# Designing an antibody Fv against integrase

Target, integrase: MGKVVTFRTTARRDESWAVVAFTGRGTRIASIYPTRAAAEADCEWRNRQVAAYRNFLERNEIAIPRHTIRPYRRADLPRAWRPLPALGFLHGQC

Starting Fv, with heavy and light chains each numbered sequentially: VH: EVQLQQSGAELVRPGASVKLSCTASGFTFTSYPMHWVKQRPEQGLEWIGRIFAIPGDTRYAPKFQDKATITADTSSNTAYLQLSSLTSEDTAVYYCTRDIYTYLITLDYWGQGTTLTVSS VL: DIQMTQTTSSLSASLGDRVTISCRASQDISGFLNWYQQKPDGTVKLLIYYADDLESGVPSRFSGSGSGTDYSLTISNLEQEDIATYFCQQGLKDSLTFGGGTKLEIK

Computed backbone of the complex, before any changes:
Amino acid sequence: MGKVVTFRTTARRDESWAVVAFTGRGTRIASIYPTRAAAEADCEWRNRQVAAYRNFLERNEIAIPRHTIRPYRRADLPRAWRPLPALGFLHGQC
Amino acid sequence: EVQLQQSGAELVRPGASVKLSCTASGFTFTSYPMHWVKQRPEQGLEWIGRIFAIPGDTRYAPKFQDKATITADTSSNTAYLQLSSLTSEDTAVYYCTRDIYTYLITLDYWGQGTTLTVSS
Amino acid sequence: DIQMTQTTSSLSASLGDRVTISCRASQDISGFLNWYQQKPDGTVKLLIYYADDLESGVPSRFSGSGSGTDYSLTISNLEQEDIATYFCQQGLKDSLTFGGGTKLEIK
């Protein structure tokens, strides 16, 4: 999705760093961390896992998800939210 | 429901080899790394290694590099731990466990454990 | 290798107590730490992931805290079923280590 990268203004309390997965059909919060560095590391790791399956995804015409990071409040996470497995997308999870 | 069913207890002689199994059900076997963990009495938990059936690679703790071989059979949803040149130090309970495949290695389901006894 | 130390190997407490189990990493692990419970019959369950996130189905009397190198598992209102050994674990990428465990007994 074409969300503009947001900048931090004043909200220091309760703001963390989320890894966001983009699938072309929407966005999902894949993981969340108190530091930017942790989110960047997770994000890069997730993109590498997806890349390991690139040939399989292309052969089967499955959209390749991408990951980026953004500020996000933990309080906004759904109650039942769980971290997204790196390969969860391969099995048609809706 | 997720289940990891491990093979039964083994009693073996020093110098022999043994192959322990862990059969998965209730989830897509090829989407999650599988780990093996050793526990001797009073020694706590030691990570042995893991296998990710796709793309098909393994990693081992240095201590187990020359002791353990981890394999998987995707047609039977089964992971294996082979231990060679057994000694009394290998007497332990061995667990297989599923990694949820997130950046932090997190082991959310564990098999019941397999007791291995190495005795003369 | 990152070493995980649980200095208290066993702990005795009464029903209803609040118990805190400590875990220390040999270097900063930035919250990348899990807690596991091993019952006397050998059954192992994940309790807490990423320092303070409660696994589904785990009673709310369990909580995790900490940052940097120092982490804690707290059990409020101790119950008989909480008799177990508790392990902390760190693991980034393809390397993981466990603490030595803290055995909890009810006196």

All structures and binding outcomes here were predicted by computation rather than measured.

## Design 1: light F32Y

Light F32Y ranked far worse than the starting design, which remained the baseline. In CDR-L1, the phenylalanine had packed against target Y33 and A38. Tyrosine adds only a hydroxyl, but the complex could not be modelled with confidence, so no contacts were available to explain the loss.

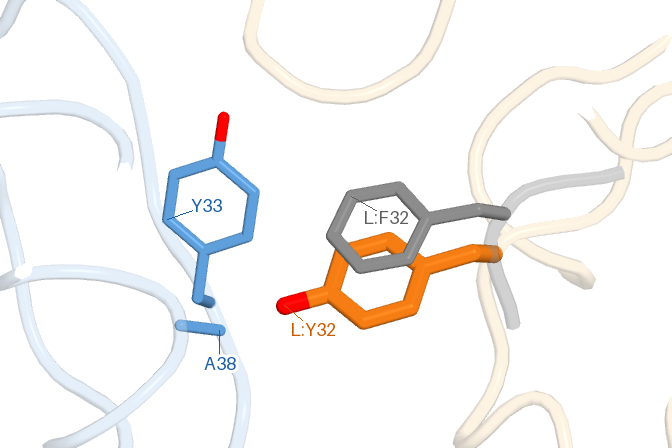
Light F32Y near target Y33 and A38, with the old side chain in gray, the new one in orange and target residues in blue. Each close-up shows one of several predicted models, with close polar atoms joined by dashes; the text counts only contacts that most of the models share.

## Design 2: heavy I54L

Heavy I54L brought a predicted gain and became the baseline. Neither isoleucine nor leucine made steady target contact from this CDR-H2 position, and heavy T28 lost its packing against target H91. The contacts therefore did not explain the improvement.

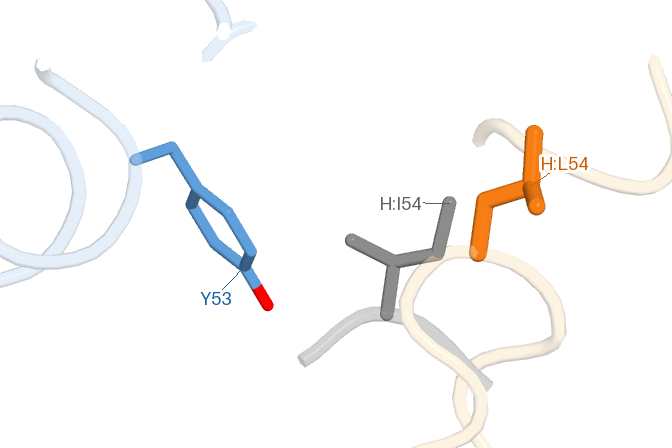
Heavy I54L with target Y53.

## Design 3: light F32Y

Made on the new baseline, light F32Y gave a large predicted loss and was dropped. This time the ring still lay against target Y33 and A38, and the tyrosine hydrogen-bonded to the A38 backbone, while heavy Y101 lost contact with target P85. A hydroxyl may be costly to accommodate at this site, even when it finds a partner.

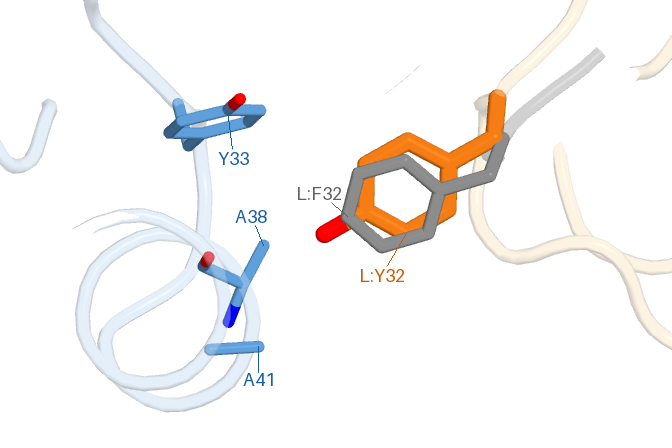
Light F32Y with target Y33, A38 and A41.

## Design 4: light Y49I

Light Y49I was expected to hurt binding and was not kept. This framework tyrosine had rested against target P83, whereas isoleucine made no steady contact. Aromatic rings pack well against proline, and the shorter, branched side chain probably could not reach it.

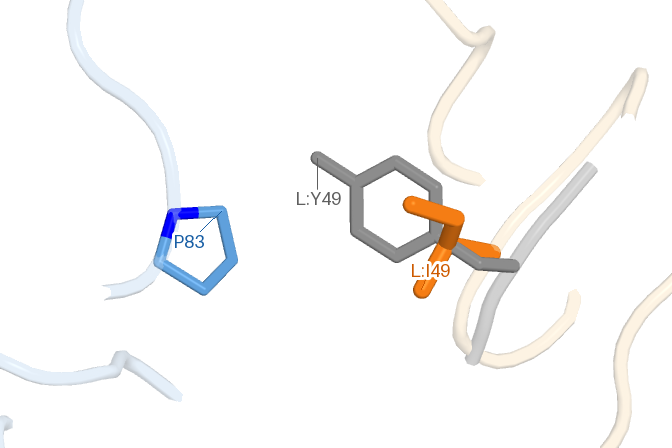
Light Y49I with target P83.

## Design 5: light F32L

With light F32L, the design ranked worse, so the baseline stood. Leucine kept the contact with target Y33 but not A38, and the Fv shifted. Heavy Y32 and Y101 lost target P85, and light Y50 lost target P34. Hydrophobicity alone seemed insufficient: the flat phenyl ring may have helped seat the whole Fv.

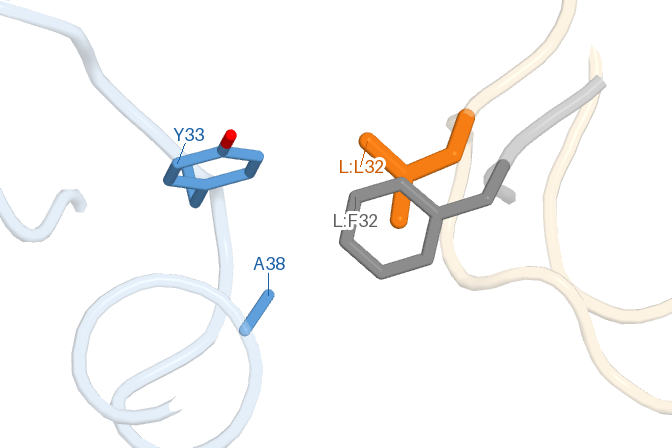
Light F32L with target Y33 and A38.

## Design 6: heavy Y32S, heavy I100K and light S56G

Together, heavy Y32S, heavy I100K and light S56G ranked far worse and were discarded. Heavy Y32 in CDR-H1 had packed on target P85, heavy I100 in CDR-H3 had grazed the same proline, and light S56 in CDR-L2 had just reached target R82. The new placement was too uncertain to interpret. Losing a ring and adding a charge beside P85 may have been unfavorable, but no single change could be blamed.

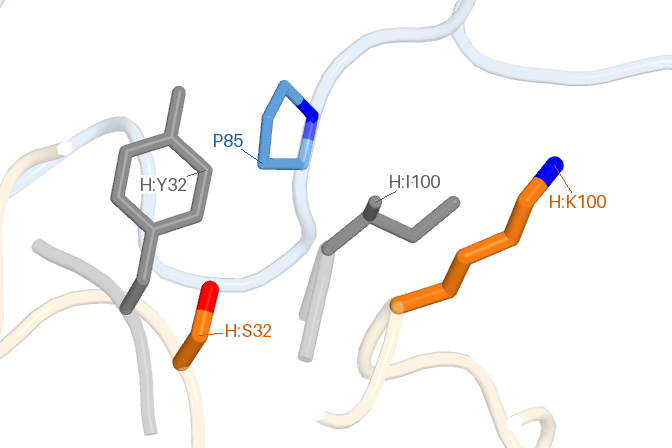
Heavy Y32S and I100K with target P85.

## Design 7: heavy Y103P

Heavy Y103P produced a large predicted loss and was rejected. The CDR-H3 tyrosine had lain against target A41, D42 and W45, all in a helix; proline retained only D42 and W45. Light F32 also lost target A38, and light Y50 lost target P34. Proline is small and restricts the backbone, so it may have both covered less of the helix and distorted the loop.

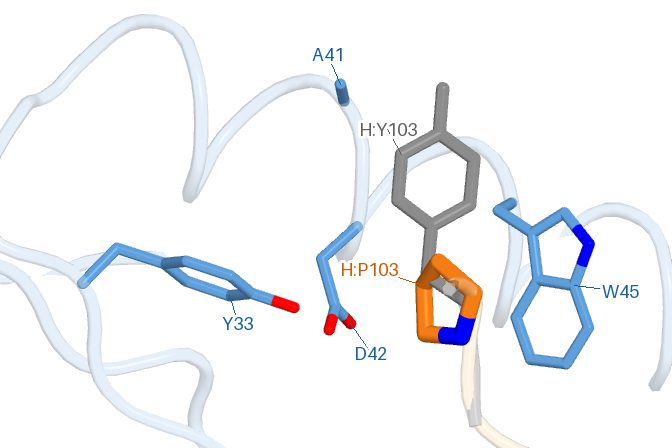
Heavy Y103P with target Y33, A41, D42 and W45.

## Design 8: heavy P55F

Heavy P55F ranked better and joined I54L in the baseline. Proline at this CDR-H2 position had touched only target Y53. Phenylalanine kept that contact and extended to target F56 and L87. The larger ring probably helped by burying more of this aromatic and aliphatic patch.

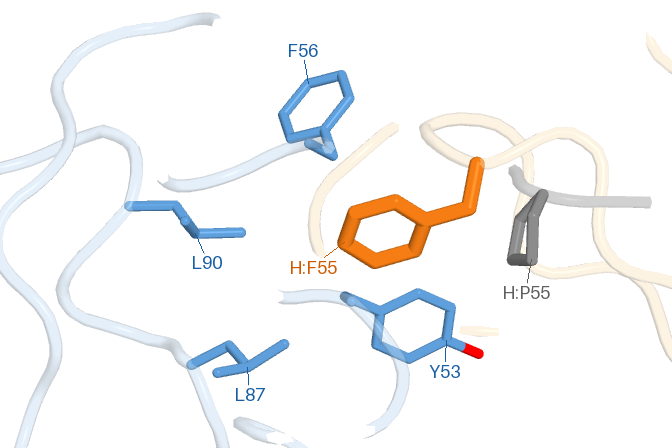
Heavy P55F with target Y53, F56, L87 and L90.

## Design 9: heavy L54K, heavy F55L and light D53Y

The combination of heavy L54K, heavy F55L and light D53Y was expected to hurt badly, leaving the baseline in place. Heavy L54 had by now come to rest against target F56, and lysine did the same. Heavy L55 kept the phenylalanine's partners. In CDR-L2, light D53Y traded a salt bridge with target R74 for a hydrogen bond to target S16 and packing against target I32, Y33, P34 and R74. Elsewhere, heavy F52 lost its packing on target Y53, and heavy Y101 its packing on target Q49.

The broken salt bridge, the charge beside a hydrophobic patch and the missing ring were all plausible costs, but their effects could not be separated.

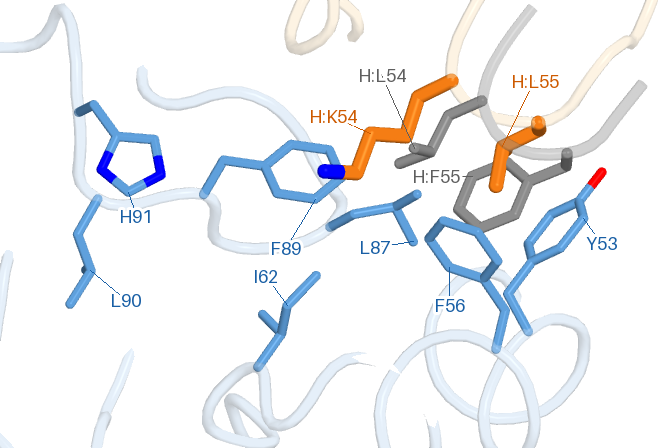
Heavy F55L and L54K with target Y53, F56, I62, L87, F89, L90 and H91.

## Design 10: heavy Y103L

Heavy Y103L led to a predicted loss and was set aside. Leucine still met target A41, D42 and W45, although neighboring heavy T102 lost target P83. In this version of the loop, tyrosine's broad ring probably fitted the helix better than an aliphatic side chain.

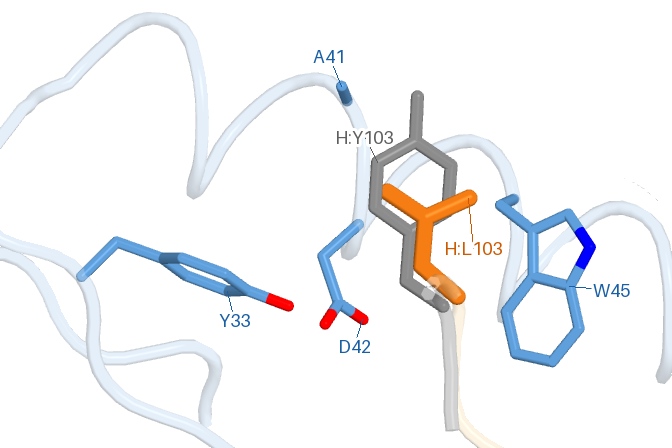
Heavy Y103L with target Y33, A41, D42 and W45.

## Design 11: heavy L104P

Heavy L104P ranked about the same, and the baseline was retained. Neither residue steadily touched the target from this CDR-H3 position, but other contacts moved. Heavy D57 gained target Y53, light F32 gained target A41, and heavy Y103 formed a backbone hydrogen bond with target Y33. Meanwhile, heavy Y32 lost target P85, and heavy T102 and light Y49 lost target P83. These effects may have cancelled out.

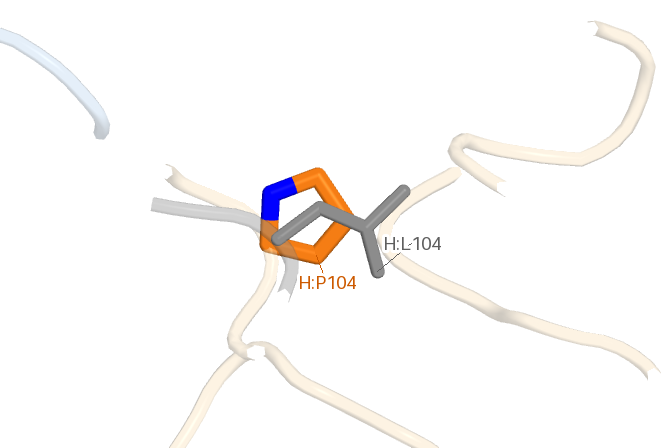
Heavy L104P, with no target residue close enough to draw.

## Design 12: heavy Y32R

Heavy Y32R left predicted binding essentially unchanged and was not adopted. Arginine only brushed target P85, where tyrosine had packed, and heavy T102 lost target P83. Close packing between heavy position 32 and P85 therefore appeared dispensable.

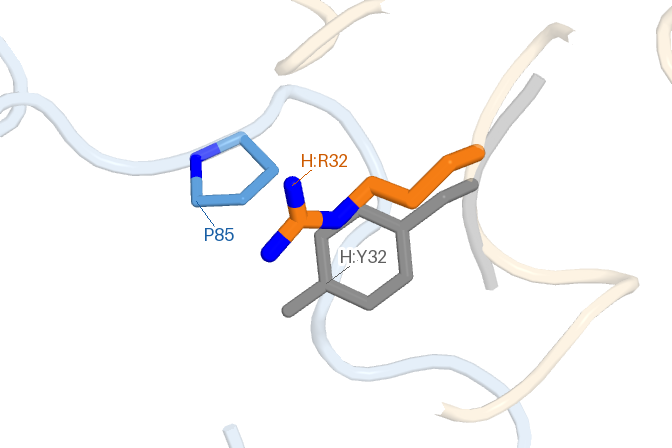
Heavy Y32R with target P85.

## Design 13: heavy S31L, heavy T102W and light F32M

Combining heavy S31L, heavy T102W and light F32M gave a predicted loss, and none was carried forward. Heavy S31L, in CDR-H1, exchanged a hydrogen bond to target H91 for packing on target L90 and H91. Heavy W102 kept target P83 and added target S31, while heavy F52 gained target L87. Light M32, however, lost target A38 and scarcely reached target Y33. That echoed the trouble with light F32L, though methionine's own effect was not isolated.

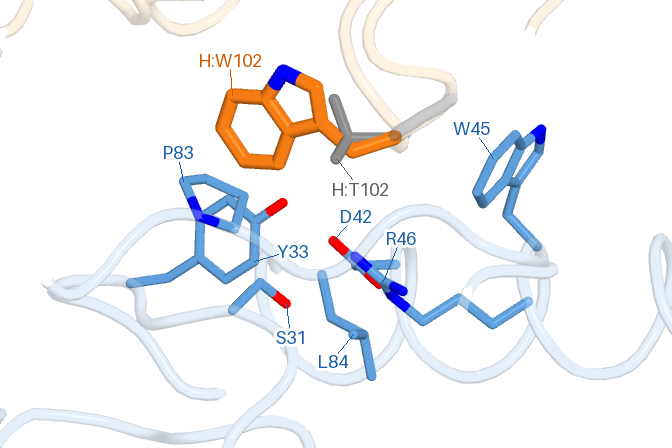
Heavy T102W with target S31, Y33, D42, W45, R46, P83 and L84.

## Design 14: light D52S

Light D52S made no appreciable difference to the ranking, so the baseline stayed. Neither side chain held a steady target contact from this CDR-L2 position, which probably explained why removing the charge mattered little.

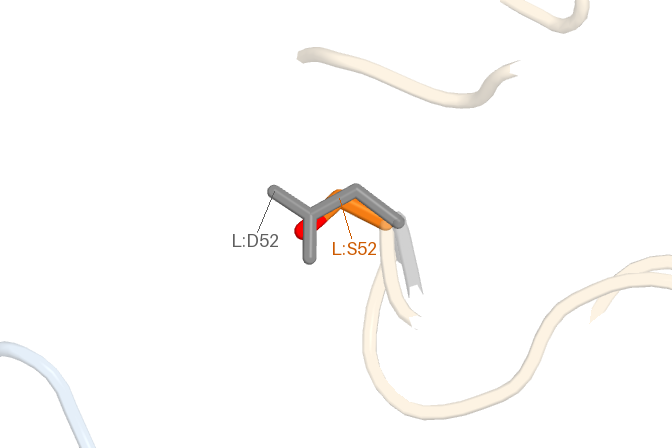
Light D52S, with no target residue close enough to draw.

## Design 15: heavy Y103L, L104P and I105Y

Heavy Y103L, L104P and I105Y together ranked better and became the baseline. The Fv shifted, and heavy L103 only skimmed target Y33, D42 and W45. Heavy positions 104 and 105, previously without steady contacts, now both packed on target W45. Heavy S31 and F52 gained target L90, and heavy L54 gained target F89. In exchange, heavy Y32 lost target P85, heavy Y101 lost target L87, and light Y49 lost target P83.

Alone, Y103L had ranked worse and L104P had been neutral; I105Y was never tested separately. The gain may have come from the loop rearranging to set a proline and an aromatic ring against the tryptophan.

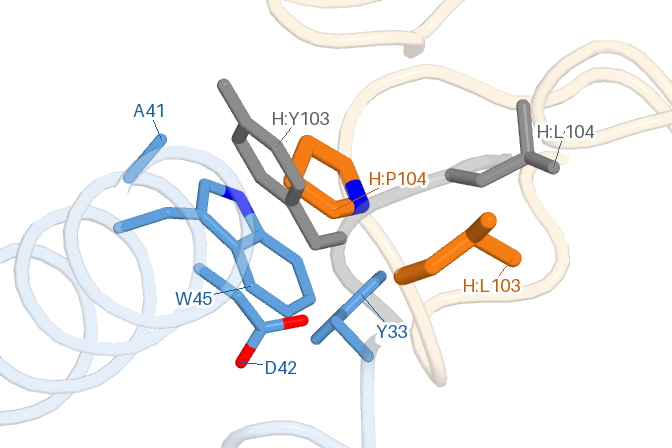
Heavy Y103L and L104P with target Y33, A41, D42 and W45.

## The final design

Design 15 was the best overall, carrying heavy I54L, P55F, Y103L, L104P and I105Y with the light chain unchanged. It ranked far better than the start, and its interface was predicted with confidence.

Final Fv: VH: EVQLQQSGAELVRPGASVKLSCTASGFTFTSYPMHWVKQRPEQGLEWIGRIFALFGDTRYAPKFQDKATITADTSSNTAYLQLSSLTSEDTAVYYCTRDIYTLPYTLDYWGQGTTLTVSS VL: DIQMTQTTSSLSASLGDRVTISCRASQDISGFLNWYQQKPDGTVKLLIYYADDLESGVPSRFSGSGSGTDYSLTISNLEQEDIATYFCQQGLKDSLTFGGGTKLEIK

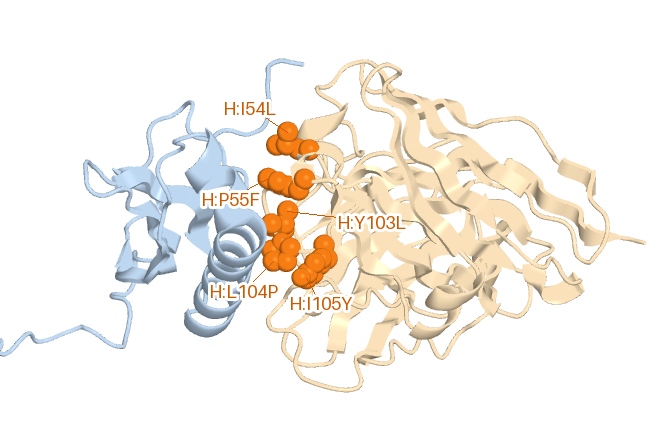
The whole final complex, with the target in pale blue, the binder in pale orange and side chains that differ from the start as orange spheres.

## What this target wants from a binder

The predictions favored ring-rich, largely hydrophobic packing. In CDR-H2, heavy F52, L54 and F55 covered target Y53, F56, L87, F89 and L90, with a large aromatic preferred to proline at heavy 55. In CDR-H3, heavy Y101, P104 and Y105 gathered around target W45. Heavy Y101 also hydrogen-bonded to target Q49 and the A86 backbone, and heavy T102 lay along target P83 to P85, although neither position was tested alone.

On the light chain, the predictions favored phenylalanine at 32, against target Y33, A38 and A41, with light Y50 packing alongside. They argued against tyrosine or leucine at light 32, isoleucine at light 49, and replacing heavy Y103 with proline or leucine on its own. Keeping light D53 looked prudent, though that evidence came from a combined change. Extra contacts did not guarantee a predicted gain: side-chain shape and the fit of the whole loop appeared to matter more.